# An antibody Fv against an Aurantimonas ANTAR domain-containing protein

The binder covers a largely helical surface of an ANTAR domain-containing protein from Aurantimonas. An alanine-rich helix ends in a loop with accessible backbone, and a neighbouring helix presents a glutamate and an arginine.

Target: MDQIQTQALEAVARASAAGSLLIVRQTAARIATANGISSEEHIDELARIIIGEGGRLGVAMEPGLREAIERLKSEGGGSSVAL

Starting Fv: VH: QVQLQQSDAELVKPGASVKISCKASGYTFTSHQTHWAKQKPEQGLEWIGYILPLNGDTKYNEKFKGKATLTADKSSSTAYMQLNSLTSEDSAVYFCKRNLLGHWGQGTTLTVSS VL: DIQMTQSPASLSVSVGETVTITCRASENIGLYLAWYQQKQGKSPQLLVYAASNLADGVPSRFSGSGSGTQYSLKINSLQSEDFGSYYCQHLRPQPFTFGGGTRLEIK

Backbone model:
Amino acid sequence: MDQIQTQALEAVARASAAGSLLIVRQTAARIATANGISSEEHIDELARIIIGEGGRLGVAMEPGLREAIERLKSEGGGSSVAL
Amino acid sequence: QVQLQQSDAELVKPGASVKISCKASGYTFTSHQTHWAKQKPEQGLEWIGYILPLNGDTKYNEKFKGKATLTADKSSSTAYMQLNSLTSEDSAVYFCKRNLLGHWGQGTTLTVSS
Amino acid sequence: DIQMTQSPASLSVSVGETVTITCRASENIGLYLAWYQQKQGKSPQLLVYAASNLADGVPSRFSGSGSGTQYSLKINSLQSEDFGSYYCQHLRPQPFTFGGGTRLEIK
């Protein structure tokens, strides 16, 4: 399991346990910065990973960037994404 | 303060149905999945499924499809689990929980006895 | 379905001892594992998430470790309030199965 996947799991699992709102794009950007990633394409990929984990662990989520999140949501994730 | 208040213990006959309630407070009920778990004495825990009250999405452990039906009432912040065609194998304590890893309700004991 | 095999089923120990409980998954579940404590007559409470992260308010004498298929929960310097049952649960694709539990009793 790579470091980015691990960091995404840990962030989402912490939010699941605490019942806190996960702001997807901000969380993706924070993890990306921590790993030296600045590509918008890679940040979008990380946001999709976070949304998938949020759906798995039942986390309330806010997208942060409407257009990017709407695209990810249309792929059929079972997450509680709010706009 | 997060609270998941479940309905009282039930004593029912085989073949009946029961509906267990789980009233949420202290958090945004609609945005979090409500999960359900079963615990039989001496046998540990089983995951039943969840509902996302915002849109009514459900997922079930295959073992409980047809046995359990999960619903939610957004206006009262209450999740429900209906158990049908009860047998002695359904006697257990049933828990609701906020999300997969979150807070647990106090449990509802179901006894199915002839 | 992913089977979780937990051992020992029960353990009798004294206050101050160190305890290790193990959980084995039938397939690779990576870091997708949680540990719970359940005291007699109470609801379970989360101890560890993502294999090794302590939940808020959990004493540092608890630690989780492992990856892949083998996981451990360690309790250093056991306290009287630590007696009860312990369960692991995988967080991979459904169904999210639990281990059979470990009952920790006072010797």

All structures and outcomes here are computed, and none is measured. Numbering is sequential along each chain rather than by an antibody scheme. Binder residues are marked VH or VL, and unmarked residues belong to the target.

## The VL loops and CDR-H1

Round 1 makes VL L31T/R92Y, and one would expect this variant to bind far more tightly than the starting Fv. In CDR-L3, VL Y92 lies against R56, which the arginine only grazed, plausibly trading charge repulsion for aromatic packing. In CDR-L1, VL T31 gives up T6 and just reaches L9, while VL Y32 gains a hydrogen bond to R56. Neither replacement is isolated, and both pass into the current lead.

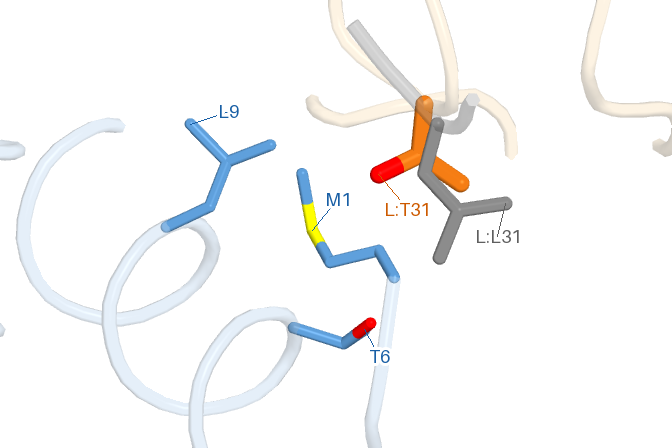
VL L31T beside M1, T6 and L9, with the old side chain gray, the new one orange and target residues blue. The close-ups each come from a single predicted structure, whose polar contacts are dashed; the text follows the consensus of the predictions, so the two can differ.

For round 2, VH S31T with VL Y92A, the predicted binding verdict is much worse. VH S31 in CDR-H1 bonds to S80 through its backbone, whereas threonine merely brushes A60. VL A92 makes a backbone hydrogen bond to R56 but has no ring to lay against it, a likely cost. Neither replacement is kept.

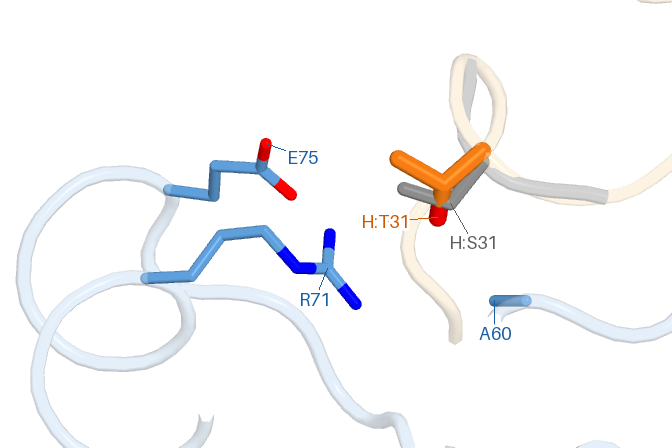
VH S31T near A60, R71 and E75, with the old binder laid onto the new pose.

## Around the alanine-rich helix

Should the binder carry VH L52F/R98K, as in round 3, its predicted affinity falls sharply. In the current lead, VH L52 in CDR-H2 rests on G78, S79 and S80, and VH R98 in CDR-H3 hydrogen-bonds to the backbone of A17 and A18. Lysine may be unable to bridge these as the broad guanidinium group does, but the variant cannot be placed reliably.

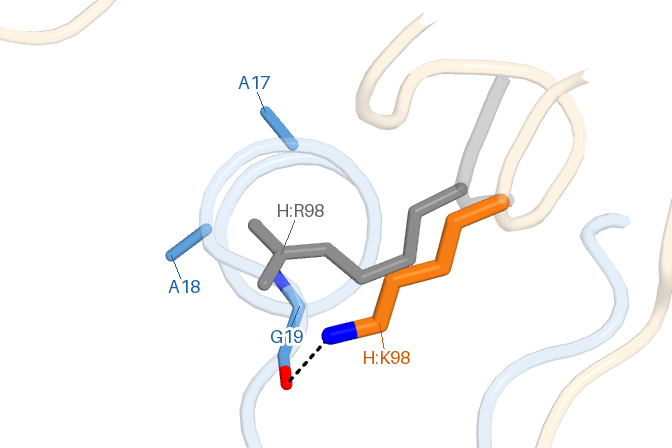
VH R98K beside A17, A18 and G19.

Round 4 pairs VH S31W with VL Y32F, and much weaker binding is expected. VL Y32 sits among L9, R56 and L57 and hydrogen-bonds to E53 and R56. Phenylalanine lacks its hydroxyl, while tryptophan adds bulk near S80. With no dependable model of the complex, this round cannot separate the two effects.

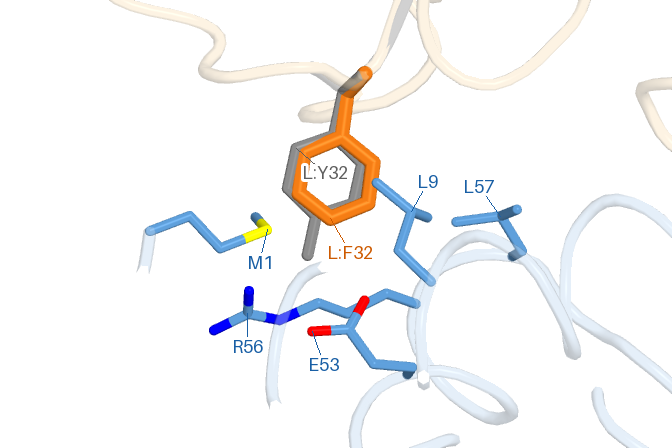
VL Y32F among L9, E53, R56 and L57, with the variant laid onto the earlier pose.

The computed verdict on round 5, VH S31E with VL Y49R, is much poorer binding. The framework residue VL Y49 normally covers E10, A13 and R14, so arginine there might lose flat packing and repel R14. The binder's placement is uncertain, leaving the effect of glutamate on the S80 contact unknown.

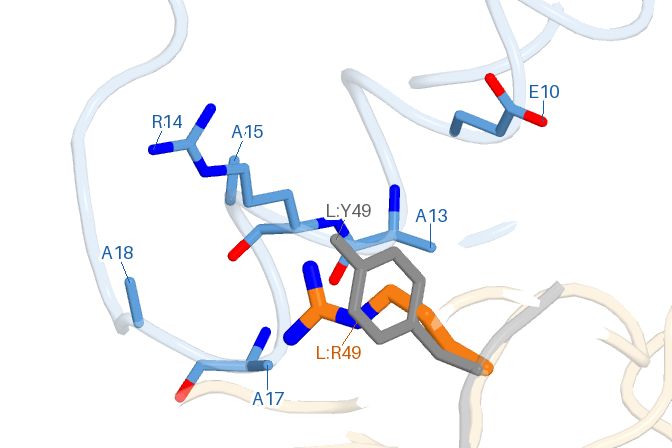
VL Y49R near E10, A13 and R14, with the variant laid onto the earlier pose.

With VH L101T/G102Q in round 6, modelled affinity drops steeply. In CDR-H3, VH L101 covers A13, S16 and A17, and VH G102 skims the last two. Such small residues probably suit leucine better than a short polar threonine, and glutamine may crowd the loop. No trustworthy pose emerges to confirm either idea.

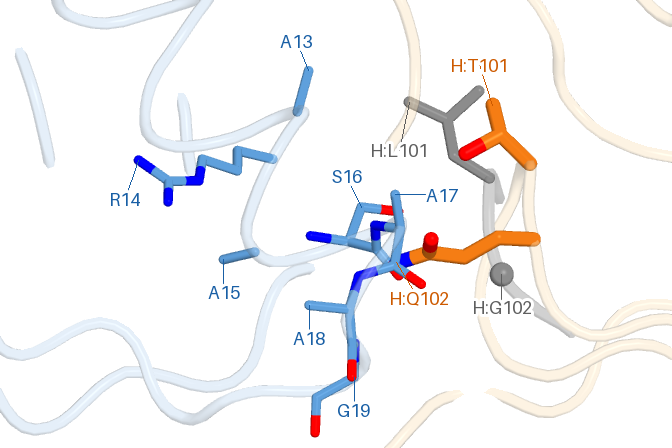
VH L101T/G102Q along A13 to G19, with the variant laid onto the earlier pose.

## The CDR-H1 and CDR-L1 edges

Round 7 combines VH S31W with VL T31L, and one would expect tighter binding than with the current lead. In place of serine's backbone bond to S80, tryptophan nestles against L21, R71, L72, E75 and S79, and nearby VH T28 gains hydrogen bonds to S79. The restored VL L31 meets T6 again.

Burying the indole against leucines and the carbon stems of charged residues is a plausible source of the gain, though the reversion may contribute. The result also points to VL Y32F as the likelier problem in round 4. Both replacements are carried forward.

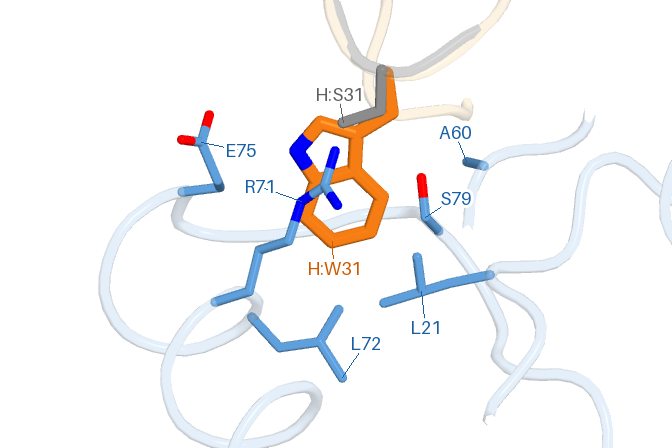
VH S31W among L21, R71, L72, E75 and S79, with the old binder laid onto the new pose.

## CDR-H3 and the adjoining VL contacts

Predicted binding is far worse in round 8, with VH L100G/G102V. VH L100 only grazes S16 and L57, as VH G102 does S16 and A17, and the variant has no reliable pose. Such light contacts explain little, so moving glycine's flexibility may instead disturb the loop's shape.

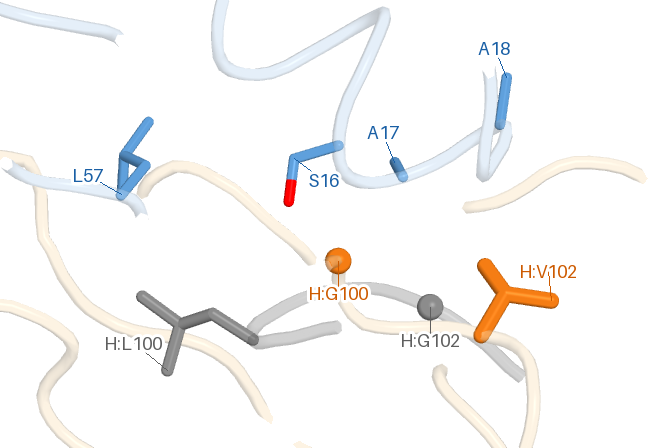
VH L100G/G102V near S16, A17, A18 and L57.

Should the binder take VH R98F and VL Y92E, in round 9, its computed affinity falls a long way. Phenylalanine touches A18 and G19 but cannot donate arginine's hydrogen bonds to the backbone at the helix end, a probable loss. VL E92 still lies against R56, yet its opposite charge does not rescue the pair.

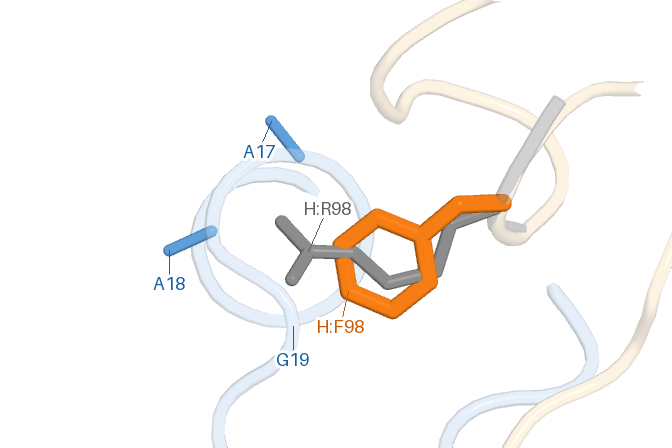
VH R98F beside A17, A18 and G19.

One would expect the round 10 variant, VH N99G with VL L31N, to bind more weakly than the current lead. Glycine loses asparagine's packing on S16 and its hydrogen bond to that residue's backbone. VL N31 only skims T6 and L9, where leucine sat against T6. New packing by VH L100 on L57 apparently fails to compensate.

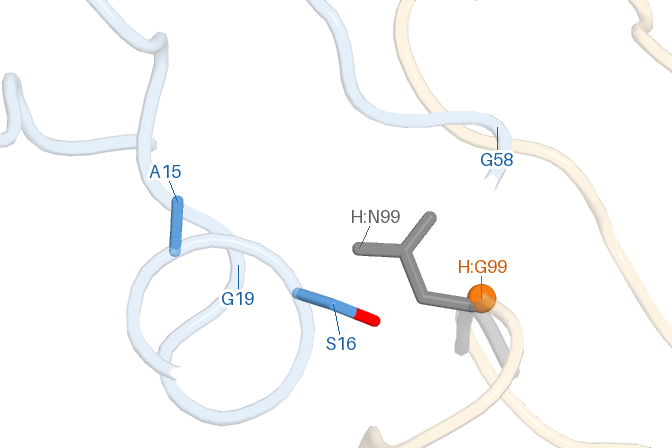
VH N99G near A15, S16, G19 and G58.

For VH R98V/N99D in round 11, the modelled binding verdict is far worse. The hydrogen bonds from these positions to the backbone of S16, A17 and A18 disappear: valine makes no lasting contact, and aspartate just reaches S20. The binder shifts, and VH T28 and VH W31 lose S79, suggesting that the original donors help set its orientation.

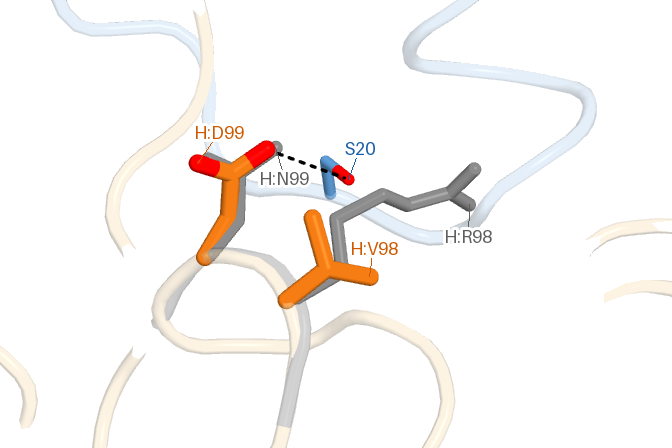
VH R98V/N99D near S20, with the old binder laid onto the new pose.

With VH N99D and VL Y92R in round 12, predicted affinity falls heavily. Aspartate stays against S16 but loses the backbone hydrogen bond, consistent with its lack of an amide donor. VL R92 brings positive charge close to R56. Either change could account for the decline.

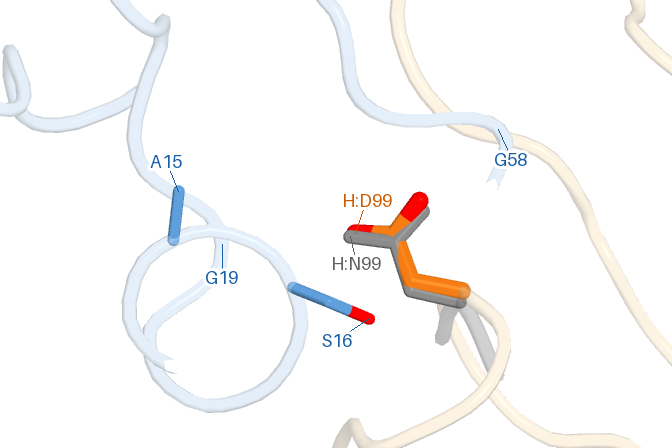
VH N99D near A15, S16, G19 and G58.

Round 13 tries VH L100V with VL Y32F, which is expected to bind much more weakly. Valine shortens a side chain that lightly touches S16 and L57, and phenylalanine removes the hydroxyl available to E53. The complex cannot be modelled with confidence. Both variants containing VL Y32F fare badly, which implicates the hydroxyl without isolating it.

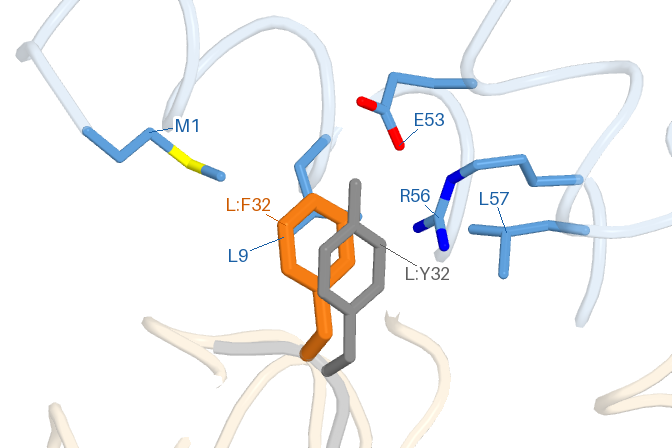
VL Y32F among L9, E53, R56 and L57.

The computed verdict for round 14, VL N53K/Y92R, is much weaker binding. In CDR-L2, lysine rests on E10 just as asparagine does. VL R92 makes a backbone hydrogen bond to R56 but again puts like charges together, the likelier liability. Across the interface, VH T28 loses S79 and VH W31 loses R71.

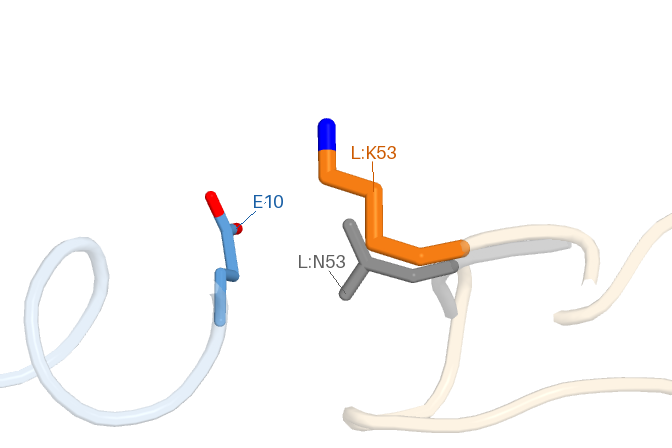
VL N53K beside E10.

Should the binder carry VH L100I/G102P, as in round 15, its predicted affinity falls. Isoleucine meets L57 more fully than leucine does, but proline loses glycine's light touch on S16 and A17. The contacts of VH T28 with S79 and VH W31 with R71 also go, perhaps because a stiffer CDR-H3 changes how VH sits.

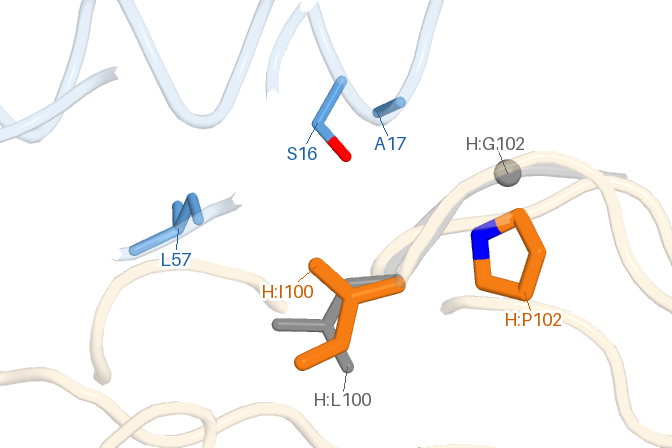
VH L100I/G102P near S16, A17 and L57.

## The interface as a whole

The best design is the lead from round 7, predicted to bind far more tightly than the start. It differs from the starting Fv only by VH S31W and VL R92Y.

Its sequence: VH: QVQLQQSDAELVKPGASVKISCKASGYTFTWHQTHWAKQKPEQGLEWIGYILPLNGDTKYNEKFKGKATLTADKSSSTAYMQLNSLTSEDSAVYFCKRNLLGHWGQGTTLTVSS VL: DIQMTQSPASLSVSVGETVTITCRASENIGLYLAWYQQKQGKSPQLLVYAASNLADGVPSRFSGSGSGTQYSLKINSLQSEDFGSYYCQHLYPQPFTFGGGTRLEIK

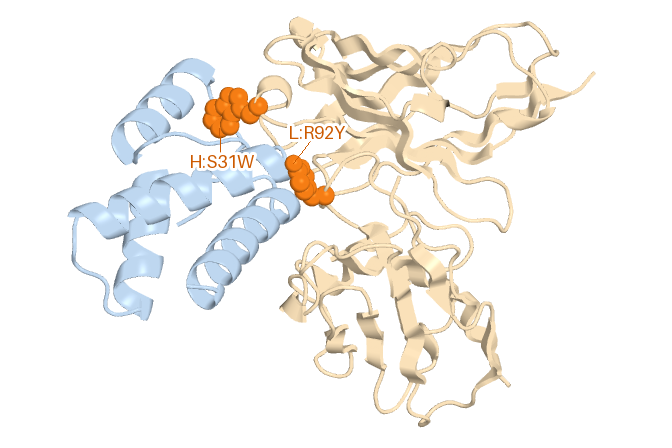
The final complex, with the target pale blue, the binder pale orange and side chains that differ from the start as orange spheres.

The predictions favor hydrogen-bond donors, VH R98 and VH N99, facing the backbone from S16 to A18, with hydrophobic VH L101 and aromatic VL Y49 covering the alanine-rich helix. On one flank they favor tyrosines, with VL Y32 bonding to E53 and VL Y92 lying against R56. On the other they favor a large aromatic, VH W31, against the patch around L21 and L72.

They disfavor positive charge beside R56, loss of the VL Y32 hydroxyl or the CDR-H3 donors, and larger residues in place of VH G102. Because every round changes two residues, each preference for a single position remains an inference.